User: The target is a PIN domain-containing protein with this sequence: MEDQDIDYFFDTYAVIEIIAGNSAYHNFTSKPPTITIFNLSEIYFIALKKLGEVKANEIYNEYFQCVVEISEEVLKGAMKFKLENNKKRLSYADCIGYIYSIRNKMKFLTGDKEFRGLKNVEFVK
The starting minibinder is: METAEELARKVEEALERGADPEAVKEYIIDFYRRNKERLTPRDKLMVKFAIFRAGYNPYEILD

Predicted complex (target, then binder):
């Protein structure tokens, strides 16, 4: 059983996999997820493309409630992290989410192998 | 009146006890259909997570 006292920041892919019904993620859904507005924008775009506007708006309204504010410290720290790892071409959203998770004592839930093995990462295929 | 939070807790407890996932699914669907008009978007997500935890795709069976 996964430790349900751990809070997770969800990368965009993790949210999309949950929406698609991927059972690998069901142990991470005992609490509402944490995301940023950048994750939500990506989620909405993918939902529009795959599911159409009606379903995408439903998903948007539901996940908007999970959006957290991005402090200056998180934003600047995330951009320093992105620069330090520039060759990996990590997205802005992922870097912000990852640094948010570290600064807020959460784990970064991701299927992106570029984050595999980094501290505070829960890697799920 | 039962809240989405109470529903989510009951579902988690039932699954931990080894309840039949199909029975859990029917309970959640009934709750959702009875309460859909009054549920906030946050509550709807919690109900959908409960369906997902029971082993079903909520975007296939709750609409």
């Amino acid at each position: 059983m996964e430790d349900q006292d751990i809070d997770y920041f969800f990368d965009t892919y993790a949210v999309i996999e949950i929406i698609a019904g991927n059972s690998a993620y069901h142990n991470f859904t005992s609490k509402p997820p944490t995301i940023t507005i950048f994750n939500l924008s990506e989620i909405y775009f993918i939902a529009l493309k795959k599911l159409g506007e009606v379903k995408a708006n439903e998903i948007y309204n539901e996940y908007f409630q999970c959006v957290v504010e991005i402090s200056e410290e998180v934003l600047k720290g995330a951009m320093k992290f992105k620069l330090e790892n520039n060759k990996k071409r990590l997205s802005y959203a992922d870097c912000i989410g990852y640094i948010y998770s570290i600064r807020n004592k959460m784990k970064f839930l991701t299927g992106d192998k570029e984050f595999r093995g980094l501290k505070n990462v829960e890697f799920v295929k | 009146m039962e809240t989405a939070e109470e529903l989510a807790r009951k579902v988690e407890e039932a699954l931990e006890r080894g309840a039949d996932p199909e029975a859990v699914k029917e309970y959640i669907i009934d709750f959702y259909r009875r309460n859909k008009e009054r549920l906030t978007p946050r509550d709807k997500l919690m109900v959908k997570f409960a369906i997902f935890r029971a082993g079903y795709n909520p975007y296939e069976i709750l609409d």

Expert: All structures and outcomes here are computed predictions, untested by experiment.

User: Does the binder's L45K variant outperform the starting design, our initial baseline?

Expert: No, it is predicted to underperform. L45, on the binder's third helix, rests against target E62 and Y63, whereas with lysine the binder cannot be placed reliably. A charge may be costly to bury here, even beside a glutamate.

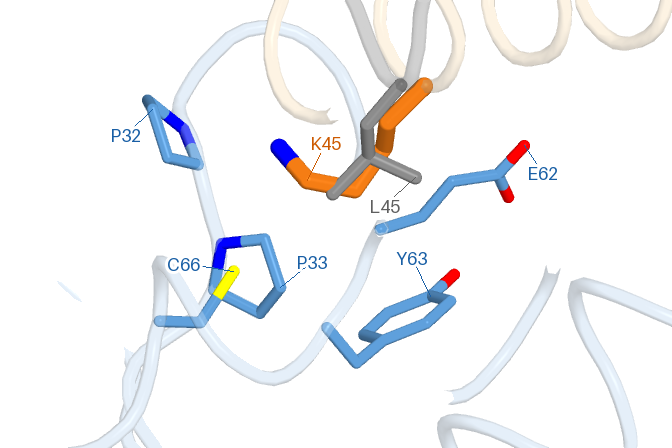
L45K beside target E62 and Y63, with the old side chain gray, the new one orange and target residues blue. Throughout, dashed lines are the polar contacts of just the one model drawn; the discussion ignores those that don't recur across predictions.

User: Does the E12L variant bind the target more tightly than the baseline?

Expert: No, predicted binding is essentially unchanged. In the binder's first helix, E12 only grazes target Q4 and S30. Leucine settles against Q4, but this peripheral contact seems to add little.

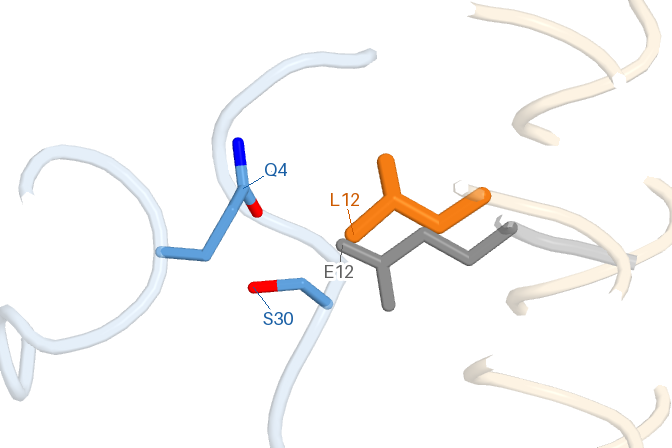
E12L with target Q4 and S30.

User: Will F52R let the binder engage the target more strongly?

Expert: No, less strongly, by prediction. Binder F52, in helix 3, nestles among target I18, G21, N22, Y25, H26 and T29. Arginine yields no dependable bound structure, probably because a flexible, charged chain replaces the ring's broad nonpolar surface poorly.

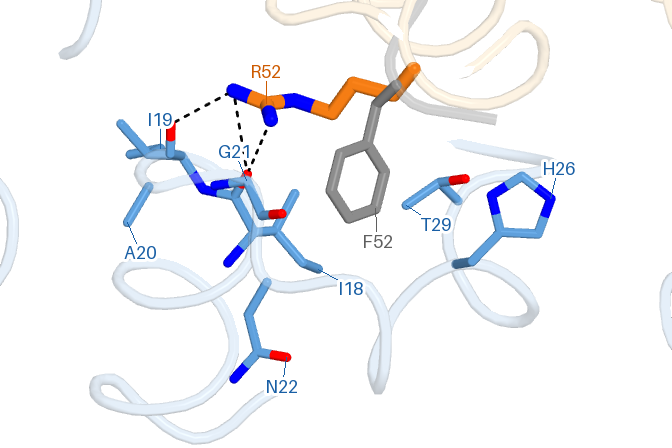
F52R with target I18, G21, N22, H26 and T29.

User: How should L45Y rank against the baseline in binding?

Expert: Below it in the predictions. Leucine's fit against target E62 and Y63 gives way to an uncertain binding arrangement. Tyrosine's rigid ring may be too bulky for this spot.

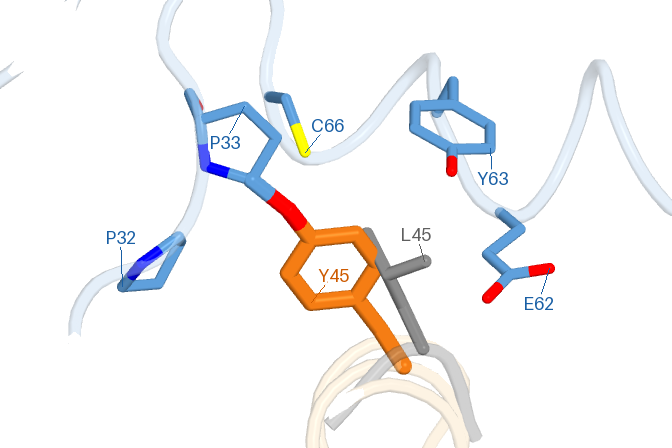
L45Y with target P33, E62, Y63 and C66.

User: Does F49N outperform the baseline?

Expert: No, they are predicted to perform alike. F49, on binder helix 3, lies against target T29, K31 and P33, and asparagine keeps only T29. Meanwhile, binder P41 gains contact with target E62, and binder Y59 with target E58, which may offset the loss. F49 stays.

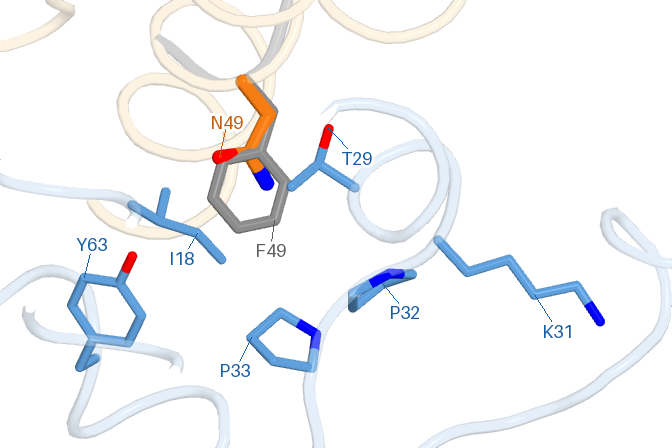
F49N with target T29, K31 and P33.

User: Does the R53V variant bind more tightly?

Expert: No, predicted binding is weaker. From binder helix 3, R53 hydrogen-bonds to the backbone of target H26 and leans on T29 and S30. Valine leaves the complex poorly defined, perhaps because it lacks arginine's reach and hydrogen-bonding tip.

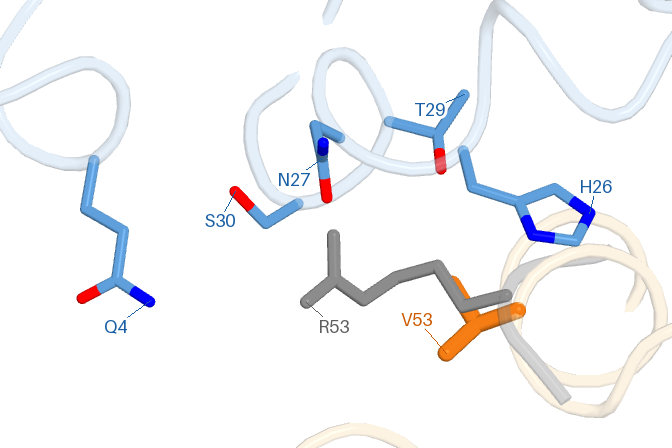
R53V with target H26, T29 and S30.

User: Will L45V let the binder engage more strongly?

Expert: No, it is expected to engage less strongly. No trustworthy placement emerges, and the shorter, beta-branched valine may fail to reach target E62 and Y63 as leucine does. It is also generally less comfortable in a helix.

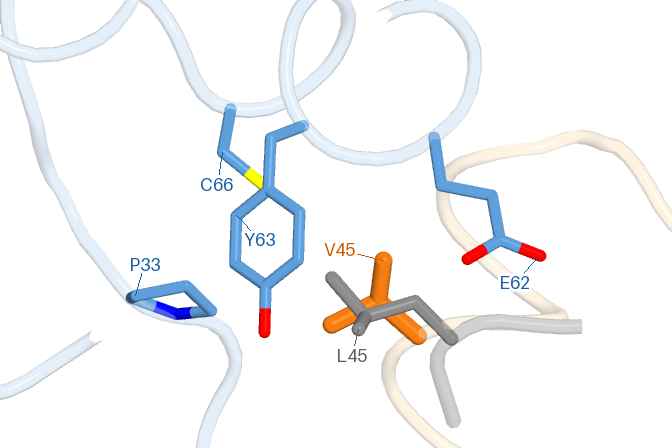
L45V with target P33, E62, Y63 and C66.

User: Where does P41N rank against the baseline?

Expert: Above it in predicted binding, so P41N becomes the baseline. In binder helix 3, proline only skims target N61, E62 and Q65, while asparagine sits against N61. Binder Y59 also gains contact with target E58, and binder K48 loses its packing against target E62 while keeping the salt bridge. An amide may suit this polar patch, or removing proline may let the helix adjust.

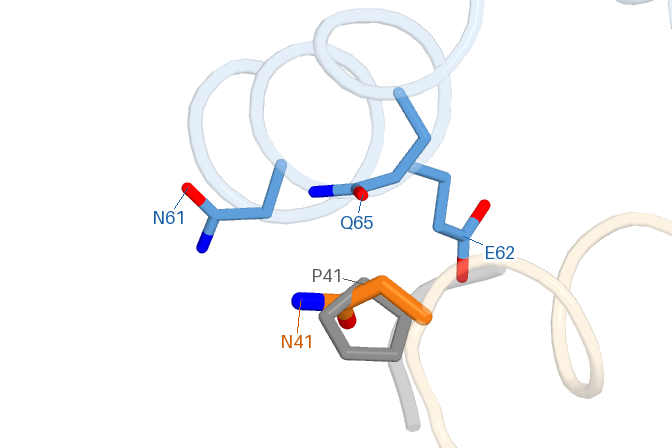
P41N with target N61, E62 and Q65.

User: Does adding D63E outperform this baseline?

Expert: No, the two perform alike in the predictions. At the binder's C-terminus, D63 now only brushes target K55, and glutamate brushes target E58 instead. Neither contact looks substantial, and D63 stays.

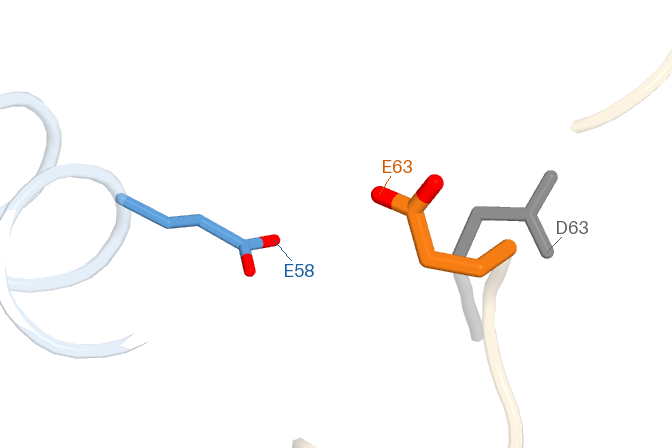
D63E with target E58.

User: Does the R53Q variant bind more tightly than the baseline?

Expert: No, computed binding is weaker. In this baseline binder R53 rests on target T29, and with glutamine the binder's position becomes uncertain. Since both valine and a polar amide fall short, arginine's length or charge may be what matters.

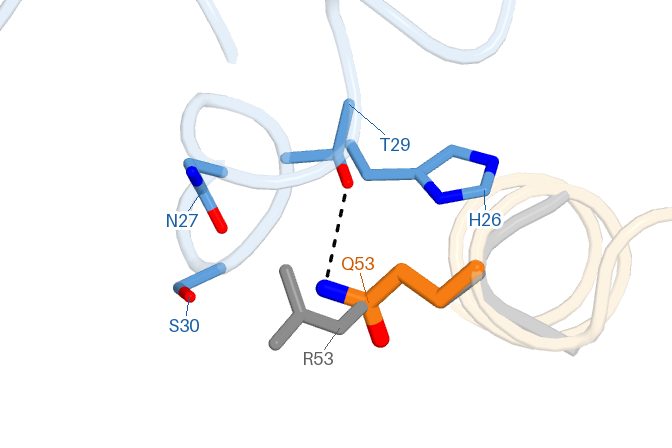
R53Q with target H26, T29 and S30.

User: Will I61T let the binder engage the target more strongly?

Expert: Yes, more strongly in the predictions, making the baseline P41N+I61T. Neither residue at this position in the binder's C-terminal loop holds a steady contact with the target. Nearby, binder P58 gains packing against target I19, and binder Y59 against target K55. The benefit may be indirect, through the way the loop settles.

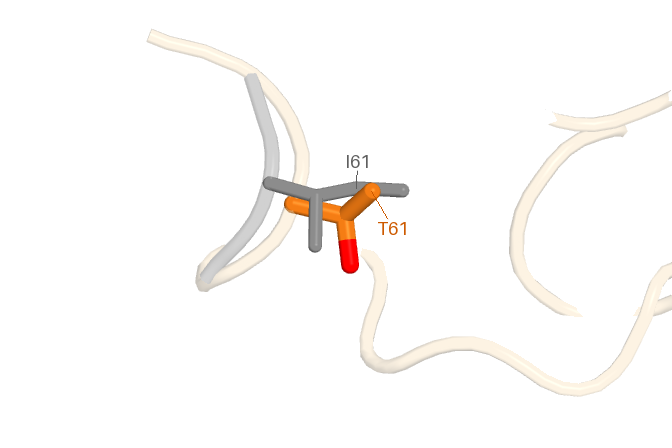
I61T, with no target residue close enough to be drawn.

User: How should N57K rank against that baseline?

Expert: Far above it in predicted binding. In the same binder loop, N57 hydrogen-bonds to the backbone of target I19 and A20, whereas lysine simply lies against A20. Binder N41 gains contact with target E62, and binder Y59 loses its packing on target K55. These contacts do not readily explain so large a gain. The baseline is now P41N+I61T+N57K.

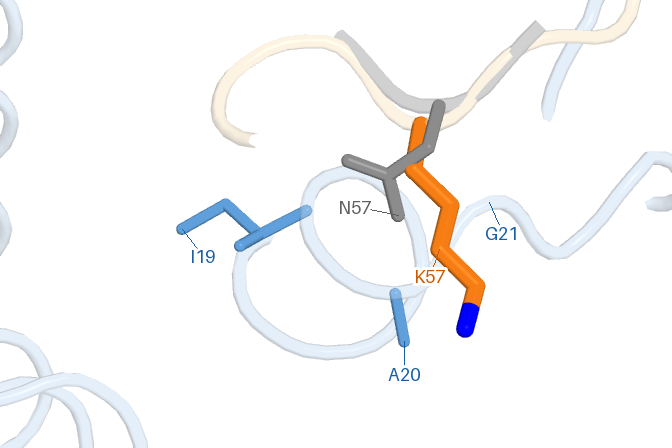
N57K with target I19, A20 and G21.

User: Does G55I outperform the baseline?

Expert: No, it is predicted to underperform by a wide margin. G55, in the binder loop after helix 3, hardly meets target H26, and isoleucine leaves no reliable bound arrangement. Glycine may allow a turn or a close approach that a bulky, branched residue prevents.

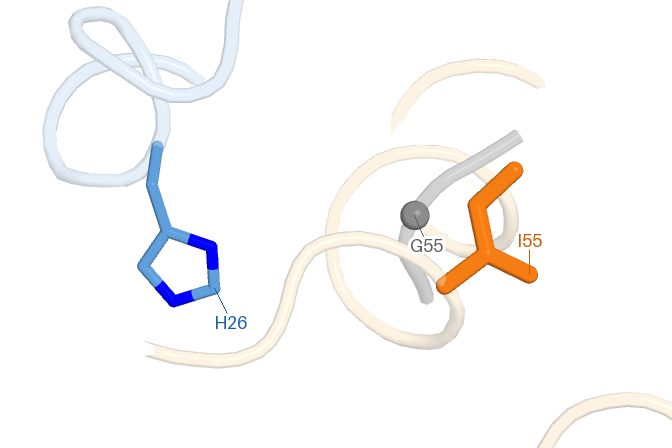
G55I with target H26.

User: Does the N41Q variant bind more tightly?

Expert: No, modelled binding is essentially unchanged. Binder N41 now contacts target N61, E62 and Q65, and glutamine retains N61 and Q65. Either amide seems to suit this polar surface, and N41 stays.

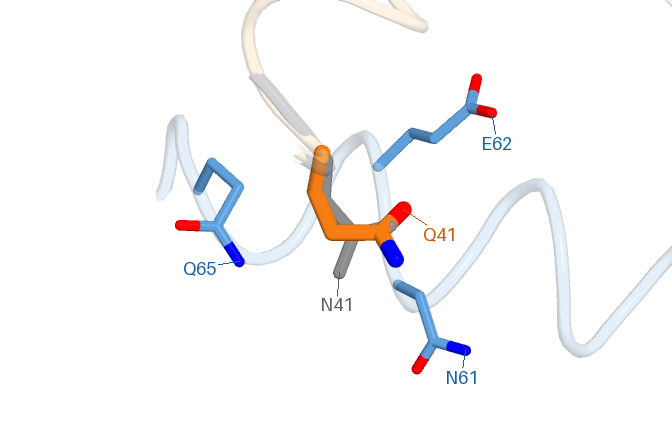
N41Q with target N61, E62 and Q65.

User: Will L45Q let the binder engage more strongly?

Expert: No, about as strongly, by prediction, so L45 stays. Glutamine trades leucine's packing against target E62 and Y63 for a hydrogen bond to the E62 backbone. The position may therefore need an uncharged side chain of suitable size more than a strictly hydrophobic one. Lysine, tyrosine and valine are judged on an earlier baseline, though, so the comparison is imperfect.

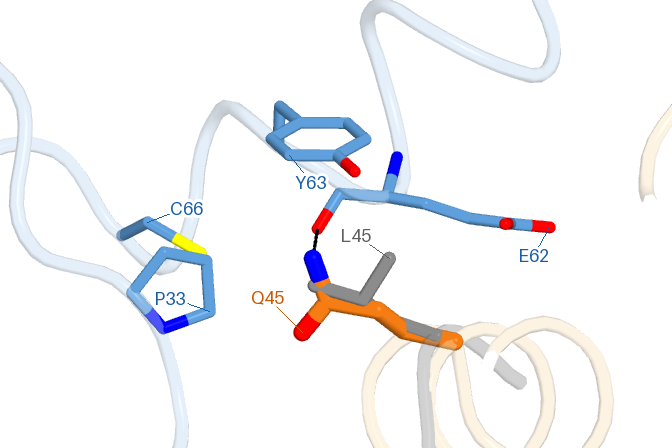
L45Q with target P33, E62, Y63 and C66.

User: Where does K48N rank against the baseline?

Expert: Far below it in predicted binding. K48, on binder helix 3, forms salt bridges with target E58 and E62, while asparagine offers only a hydrogen bond to E62. Binder N41 and Y59 also lose their packing on target E62 and E58, respectively, and binder R53 loses its hydrogen bond to the target T29 backbone. A long, positive side chain appears to anchor the binder at this acidic patch.

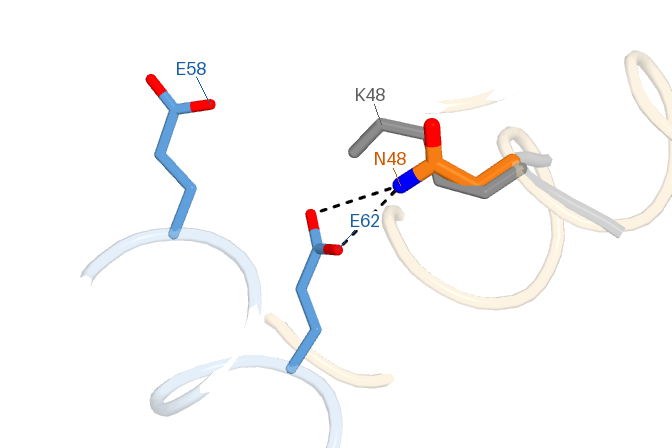
K48N with target E58 and E62.

User: Which design is best overall?

Expert: P41N+I61T+N57K, which is predicted to bind far better than the starting design. Its sequence is: METAEELARKVEEALERGADPEAVKEYIIDFYRRNKERLTNRDKLMVKFAIFRAGYKPYETLD

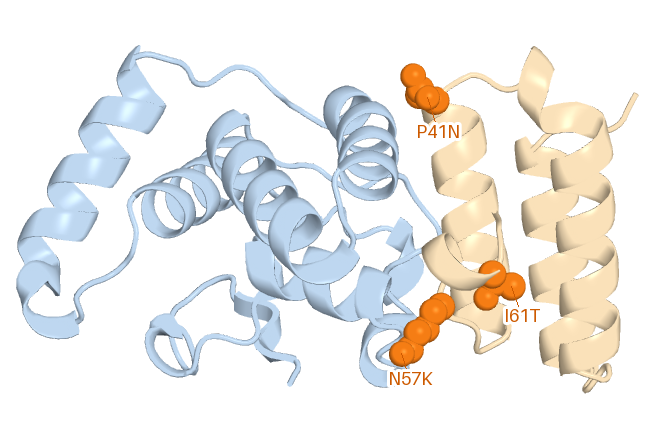
The whole final complex, with the target pale blue, the binder pale orange and the side chains changed by P41N+I61T+N57K as orange spheres.

User: What does this target want from a binder?

Expert: The predictions favor an interface carried by the binder's third helix and the loop after it. On the helix, they favor a long, positive K48 facing target E58 and E62, an aromatic F52 in the patch around target I18, Y25 and H26, and R53 reaching target T29. Binder position 45 suits leucine or glutamine beside target E62, and position 41 suits an amide near target N61 and Q65.

In the binder's loop, they favor glycine at 55, lysine at 57 against target A20, and threonine at 61, which seems to act indirectly. Binder P58 and Y59 rest on target I19, and Y59 also hydrogen-bonds to target E62, although no variant probes either position. Binder positions 12, 49 and 63 tolerate the mutations tried, without benefit.

The predictions argue against lysine, tyrosine or valine at binder position 45, arginine at 52, and valine or glutamine at 53. They weigh most heavily against putting a bulky isoleucine at 55 or giving up the salt bridges of K48.